The binder covers a patch of a cysteine-rich CPCC domain-containing protein from Actinomycetes. This surface is mostly loops, with short pieces of helix and strand, and it mixes tryptophans and other nonpolar residues with glycines, arginines and acidic side chains.

Target sequence: MDVGEPSYPCPCCGHLVFGEPPGSFEICDVCFWEDDPIQLRWPDWSGGANRPSLIDAQRAYADLGAIEPRFVRMVRAATLSEPVDAGWRPLDPAVDRFEPWSVRSAPWPEDRTTLYWWRPTYWRRS

The starting design is a 63-residue helical minibinder: DIDKIAFQRYLDKLKKNPEFKKFFKKEFLKELKKALNPEDFLERSKEIYAKFLEEQKKKKKKQ

Backbone model:
């Protein structure tokens, strides 16, 4: 139970770096991903708070160490207090299901952590 | 889309302002309850920005 400083994962790098559930608009110091809940819910969409989509940002992080080349010198390694979330993995479009962004969607979940595709609590499980 | 890119750059500059960032987060979370989707993000962000500017003008007049 988190009582004062809960940690939430960055969906780009997996590290527990955010102090609020999805929608905080905090910027991850490890990969420079900004916590935009629309880009978490629709991970192939570019044009939110982050210029790349989440999928593209994950690829850039794996290749460069940041979500875009221009941020490579602005990030840092995760600390020991910022472990990768249990079970975290990059989103894989071949196996992970997410809502098509062009279709009018269901209401947002009250618990936005159910948007974390790698957790068993993912809201769109099939 | 040049208009989308230009507005994103403008928002990036505004988010360096802590007062705007706090206001944006608060108003954006209200909009989530209205079933936000990607098509709504740009329009709602413009509306939030306009509301912020209006609120700033009111604060300066009261001072």
């Amino acid at each position: 139970m988190d009582v004062g400083e809960p940690s939430y994962p960055c969906p780009c790098c997996g590290h527990l770096v955010f102090g609020e559930p999805p929608g905080s608009f905090e910027i991850c110091d490890v990969c420079f991903w900004e916590d935009d809940p629309i880009q978490l819910r629709w991970p192939d969409w570019s044009g939110g708070a982050n210029r790349p989509s989440l999928i593209d940002a994950q690829r850039a992080y794996a290749d460069l160490g940041a979500i875009e080349p221009r941020f490579v010198r602005m990030v840092r390694a995760a600390t020991l207090s910022e472990p990768v979330d249990a079970g975290w993995r990059p989103l894989d479009p071949a196996v992970d299901r997410f809502e098509p962004w062009s279709v009018r969607s269901a209401p947002w979940p009250e618990d936005r952590t159910t948007l974390y595709w790698w957790r068993p609590t993912y809201w769109r499980r099939s | 889309d040049i208009d989308k890119i230009a507005f994103q750059r403008y928002l990036d500059k505004l988010k360096k302002n802590p007062e705007f960032k706090k206001f944006f987060k608060k108003e954006f979370l209200k909009e989530l309850k209205k079933a936000l989707n990607p098509e709504d993000f740009l329009e709602r962000s413009k509306e939030i920005y306009a509301k912020f500017l209006e609120e700033q003008k009111k604060k300066k007049k009261k001072q």

Nothing here is measured in a lab: every structure and outcome is a computed prediction. Each candidate is made from the running best, initially the starting design, and its edits carry forward only if it improves on that design.

## E39K

Binder Glu39, in helix 3, rests against target Trp101. Would E39K loosen the predicted grip? No, it stays about the same. Lys39 makes no lasting contact, which suggests the original one contributes little.

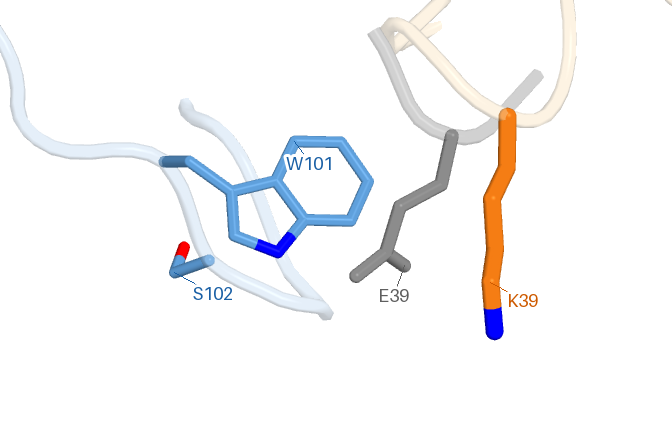
E39K near target Trp101 and Ser102, with the old side chain gray, the new one orange and target residues blue. In every panel, a dashed line is a polar contact in that particular model; the text goes by what most predictions agree on, which may be fewer bonds.

## F28N

Binder Phe28, in helix 2, nestles against target Phe25, Pro37 and Ile38. Is F28N predicted to be beneficial, detrimental or neutral? Detrimental. The binder can no longer be placed reliably, probably because a small polar amide is a poor partner for this nonpolar cluster.

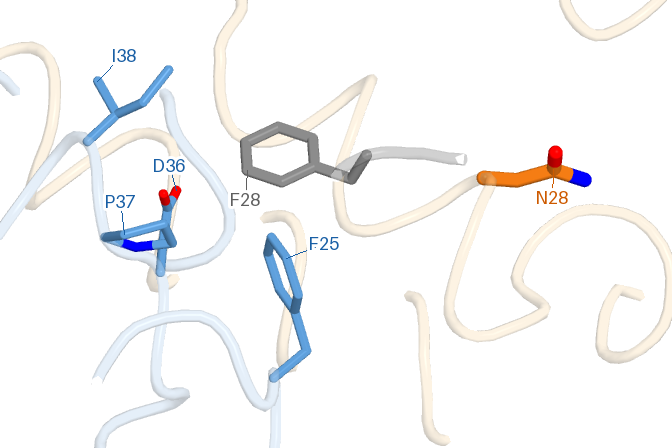
F28N overlaid on the earlier pose, near target Phe25, Pro37 and Ile38.

## K25L and L36F

Binder Lys25, in helix 2, forms a salt bridge with target Glu20 and touches Ser24. Binder Leu36, in the loop after that helix, touches target Ile38 and makes a backbone hydrogen bond to Trp108. Do K25L and L36F weaken predicted binding? Yes, they do. No dependable pose emerges, and either the lost charge pair or the bulkier loop residue could be responsible.

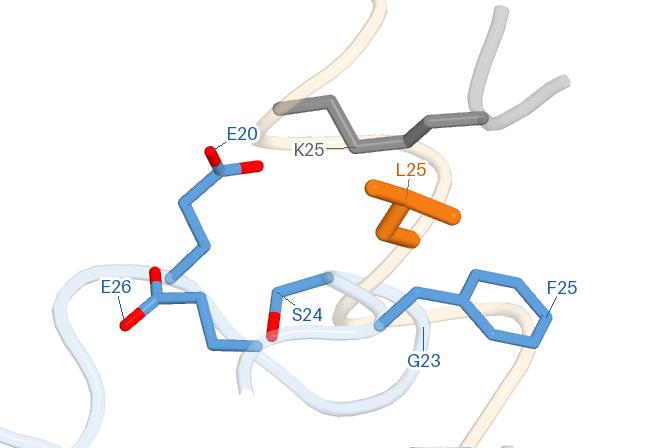
K25L overlaid on the earlier pose, near target Glu20 and Ser24.

## L32I

Binder Leu32, in helix 2, lies against target Pro37, Trp108 and Arg112. What binding is expected from L32I? Likely comparable to the running best. Ile32 loses the arginine contact but keeps the other two, which apparently suffice.

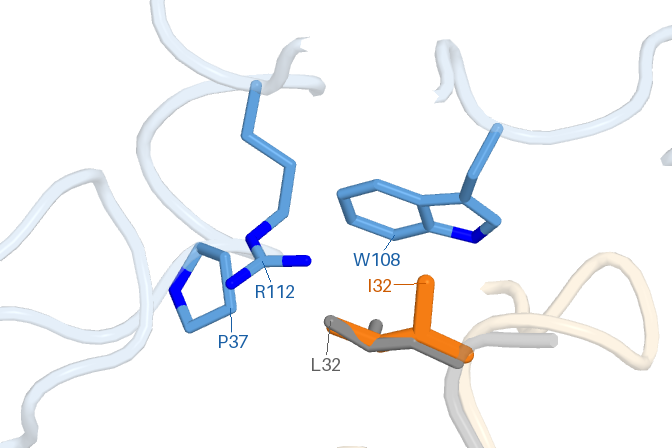
L32I beside target Pro37, Trp108 and Arg112.

## D12L and N37F

Binder Asp12, in helix 1, pairs with target Arg51, while Asn37 in the binder's loop touches target Trp42. Do D12L and N37F make a stronger predicted binder? No, a weaker one. Its placement becomes uncertain. Leucine cannot keep the salt bridge and phenylalanine may crowd the loop, but the two effects cannot be separated.

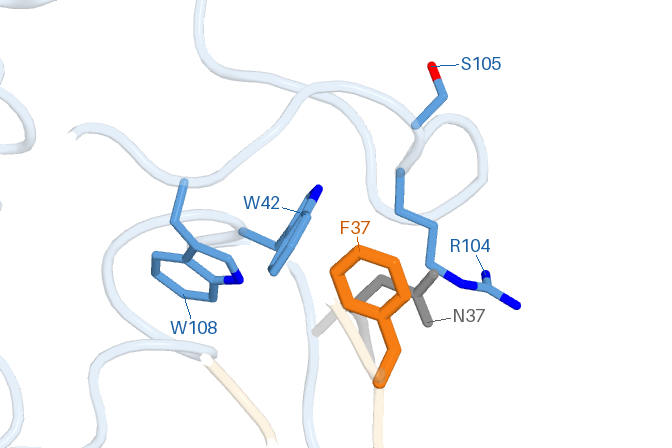
N37F with target Trp42, Arg104, Ser105 and Trp108.

## K25L and F41R

Binder Phe41, in helix 3, meets target Ile38, Trp45 and Gly48, and binder Lys25 pairs with target Glu20. Is the target predicted to be held less tightly after K25L and F41R? Yes, less tightly. The pose is unresolved. Removing a salt bridge and putting a charge among nonpolar groups are both plausible causes.

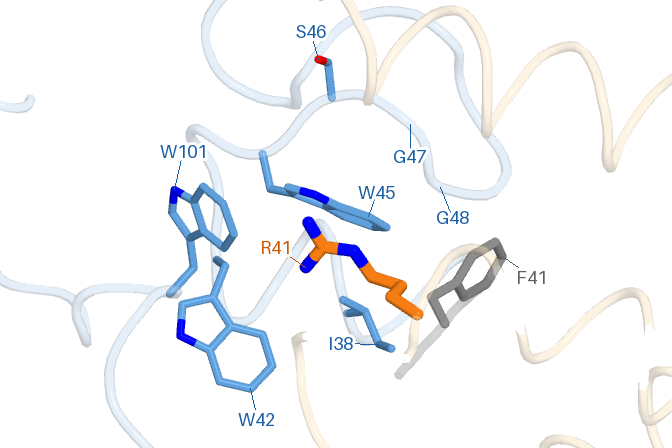
F41R overlaid on the earlier pose, near target Ile38, Trp45 and Gly48.

## L29T

Binder Leu29, in helix 2, leans on target Gly23. Would L29T cost the binder its modelled grip? No, the grip hardly changes. The shorter threonine only grazes that glycine, so close packing here seems optional.

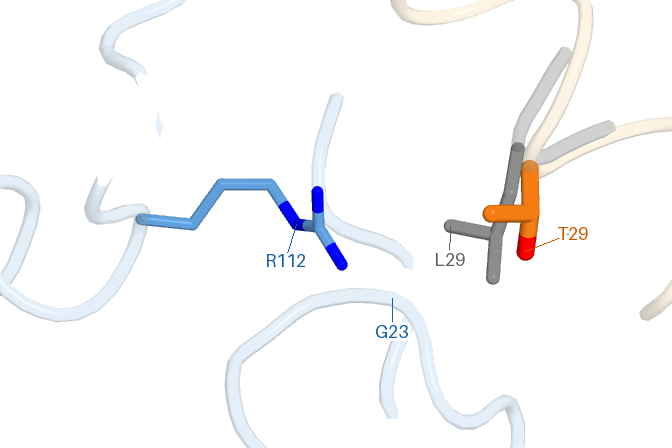
L29T near target Gly23 and Arg112.

## L29Y

L29Y replaces the same leucine, beside target Gly23, with an aromatic residue. Is it expected to help, hurt or be neutral? Neutral. Tyr29 hydrogen-bonds to target Glu20 and the Gly23 backbone, bonds around the binder's loop rearrange, and binder Phe41 leaves target Gly48. The added hydrogen bonds may merely replace bonds to water.

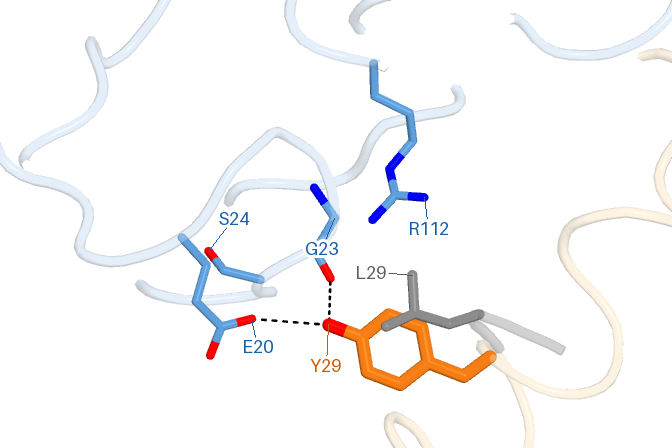
L29Y near target Glu20, Gly23 and Ser24.

## F28L and P38I

Binder Pro38, in helix 3, touches target Ile38, Trp42, Trp45 and Trp101, while binder Phe28 covers target Phe25, Pro37 and Ile38. Do F28L and P38I weaken computed binding? No, it looks unaffected. Leu28 keeps only the phenylalanine contact, and the new isoleucine keeps the tryptophans. Staying nonpolar may limit the cost, and new helix 1 contacts with target Ser46 and Gly48 may compensate.

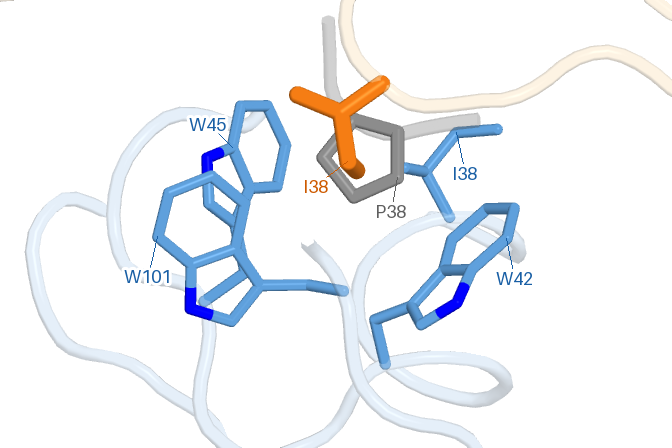
P38I among target Ile38, Trp42, Trp45 and Trp101.

## L32V and L36M

Binder Leu32 contacts target Pro37, Trp108 and Arg112, and binder Leu36 contacts target Ile38 and Trp108. How should predicted binding compare after L32V and L36M? Likely level with the running best. Val32 retains only target Trp108, and Met36 just brushes the surface, so neither leucine appears essential.

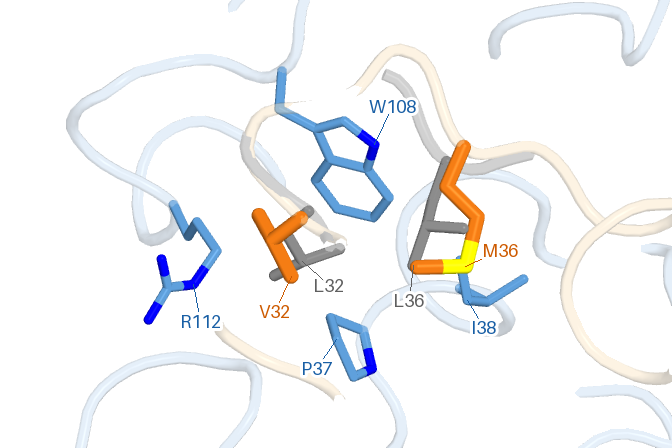
L36M and L32V near target Pro37, Ile38, Trp108 and Arg112.

## P38L

Binder Pro38 faces target Ile38 and the tryptophan cluster. Is P38L predicted to bind more strongly? No, about as well. Leucine keeps those partners, though the pose shifts: binder Asp12 loses its salt bridge, while binder Leu11 reaches target Ala49 and binder Leu36 bonds to target Ser105. These changes may cancel out.

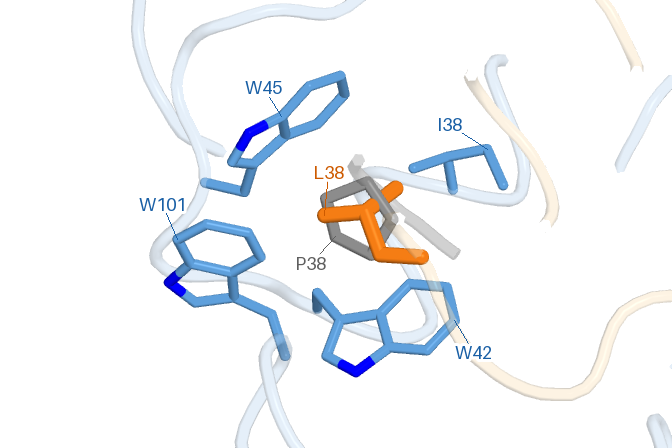
P38L among target Ile38, Trp42, Trp45 and Trp101.

## Q8S and K15S

In helix 1, binder Gln8 hydrogen-bonds to the backbone of target Gly47 and Gly48, and binder Lys15 pairs with target Glu34. Will the modelled hold be less tight after Q8S and K15S? No, about equally tight. Ser8 only skims the target and Ser15 has no stable partner. The lost polar links may be worth little with water competing for them.

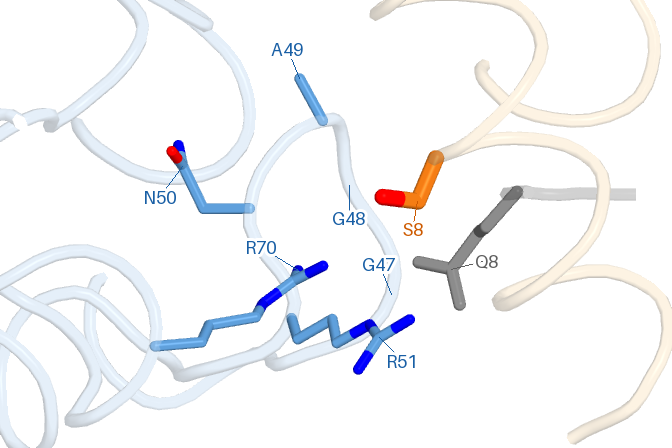
Q8S near target Gly47, Gly48, Arg51 and Arg70.

## K21E and K25I

In helix 2, binder Lys21 lightly brushes target Phe25, and binder Lys25 pairs with target Glu20. Would K21E and K25I loosen the predicted grip? Yes, they would. No reliable pose remains. Losing positive charge near the target's glutamates is a plausible reason, though neither edit is isolated.

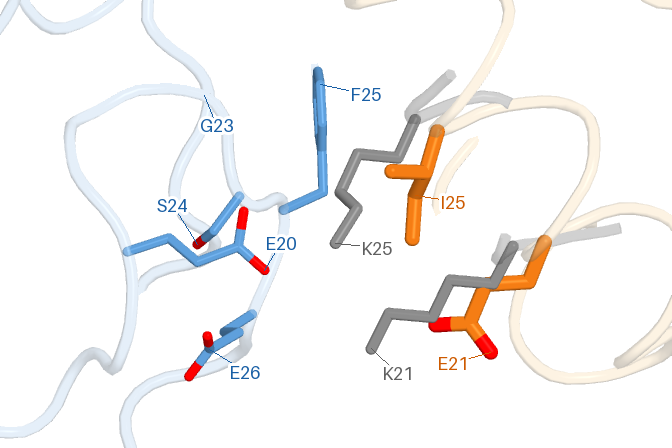
K25I and K21E overlaid on the earlier pose, near target Glu20, Phe25 and Glu26.

## A35I

Binder Ala35, in the loop, makes a backbone hydrogen bond to target Arg104. Is the predicted effect of A35I beneficial, detrimental or neutral? Beneficial, by a large margin, and this candidate becomes the running best.

Ile35 settles against target Ile38, and its backbone bonds to target Trp108. Its neighbours adjust: binder Leu32 gains a backbone bond to that tryptophan, binder Leu36 switches to target Ser105, and binder Glu39 meets target Trp45. Binder Phe28 and Pro38 give up target Pro37 and Ile38, respectively. The branched side chain probably covers nonpolar surface that alanine cannot reach, seating the loop better.

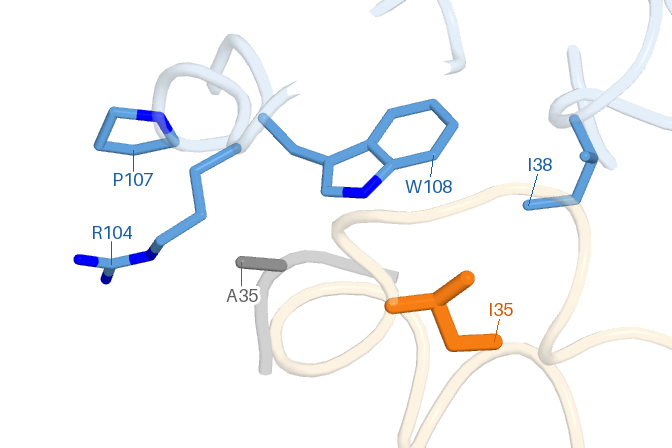
A35I near target Ile38, Arg104 and Trp108.

## K21N

In the new running best, binder Lys21 hydrogen-bonds to the backbone of target Phe25. Does K21N weaken predicted binding? Yes, it does. Asn21 has no persistent contact, probably because it is too short to reach the target's strand, and it also lacks lysine's charge.

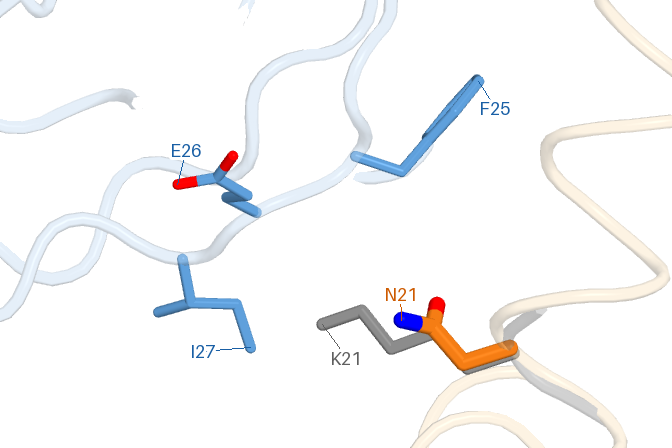
K21N near target Phe25, Glu26 and Ile27.

## P38I

Binder Pro38 now rests on target Trp42, Trp45 and Trp101. What binding is expected from P38I alone? Likely far weaker than the running best. The binder has no trustworthy placement, although the same edit is tolerated alongside F28L in the starting design. Perhaps the loop carrying Ile35 depends on proline's rigidity, or F28L compensates in the earlier pair. The contacts do not settle it.

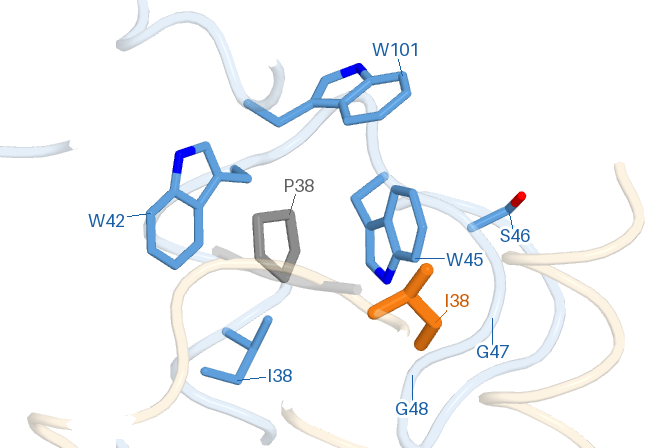
P38I overlaid on the earlier pose, near target Trp42, Trp45 and Trp101.

## D12E and K21R

Binder Asp12 now pairs with target Arg51 and Arg70, while binder Lys21 bonds to the target's Phe25 backbone. Do D12E and K21R give a stronger predicted binder? Yes, stronger, and both join the running best. Glu12 keeps both salt bridges. Arg21 keeps the backbone bond and adds a salt bridge to target Glu34. Arginine's broad charged tip, serving both partners, may explain the gain, but glutamate's longer reach could also contribute.

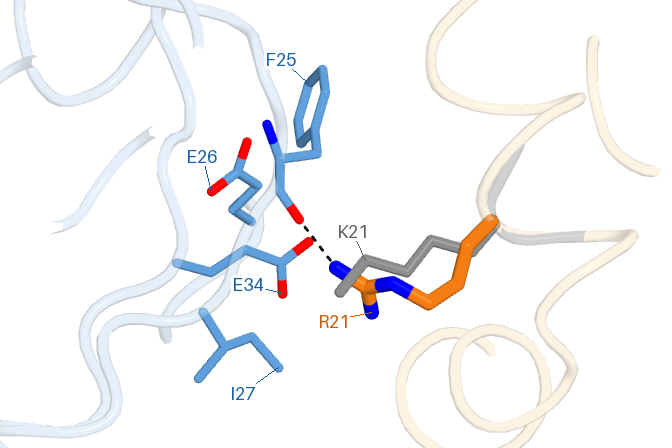
K21R near target Phe25 and Glu34.

## Q8R

Binder Gln8 now touches target Gly47 and Arg51 and bonds to the Gly48 backbone. Is the target expected to be bound less tightly after Q8R? No, about equally tightly. Arg8 bonds to the backbone of target Gly47, while binder Arg21 loses its salt bridge. That cautions against crediting the previous gain to this bridge alone.

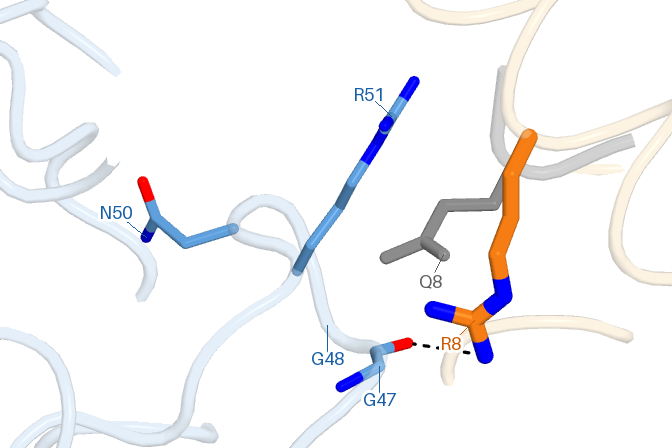
Q8R near target Gly47, Gly48 and Arg51.

## What this target wants

The overall best carries D12E, K21R and A35I, and is predicted to bind far better than the start, with a confidently modelled interface: DIDKIAFQRYLEKLKKNPEFRKFFKKEFLKELKKILNPEDFLERSKEIYAKFLEEQKKKKKKQ

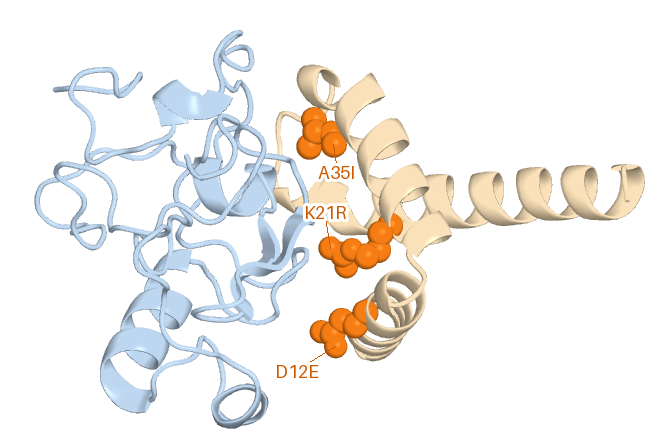
The final complex, with the target pale blue, the binder pale orange and side chains that differ from the start as orange spheres.

The predictions favor a nonpolar centre around target Ile38. Isoleucine at binder position 35 gives the clearest gain, accompanied by backbone bonds to target Trp108 and Ser105. Binder positions 28 and 32 suit hydrophobic side chains facing target Phe25 and Trp108, with some freedom in size. Once Ile35 is present, proline is favored over isoleucine at binder position 38, against the tryptophan cluster.

Around that centre, the predictions favor long side chains of complementary charge: binder Glu12 toward target Arg51 and Arg70, binder Arg21 toward the target's Phe25 backbone and Glu34, and binder Lys25 toward target Glu20. The edits tried at binder positions 8, 15, 29 and 39 make little difference.

They argue against asparagine at binder positions 21 and 28. More tentatively, since the evidence comes from paired edits, they disfavor nonpolar residues at 12 or 25, phenylalanine at 36 or 37, and arginine in place of binder Phe41.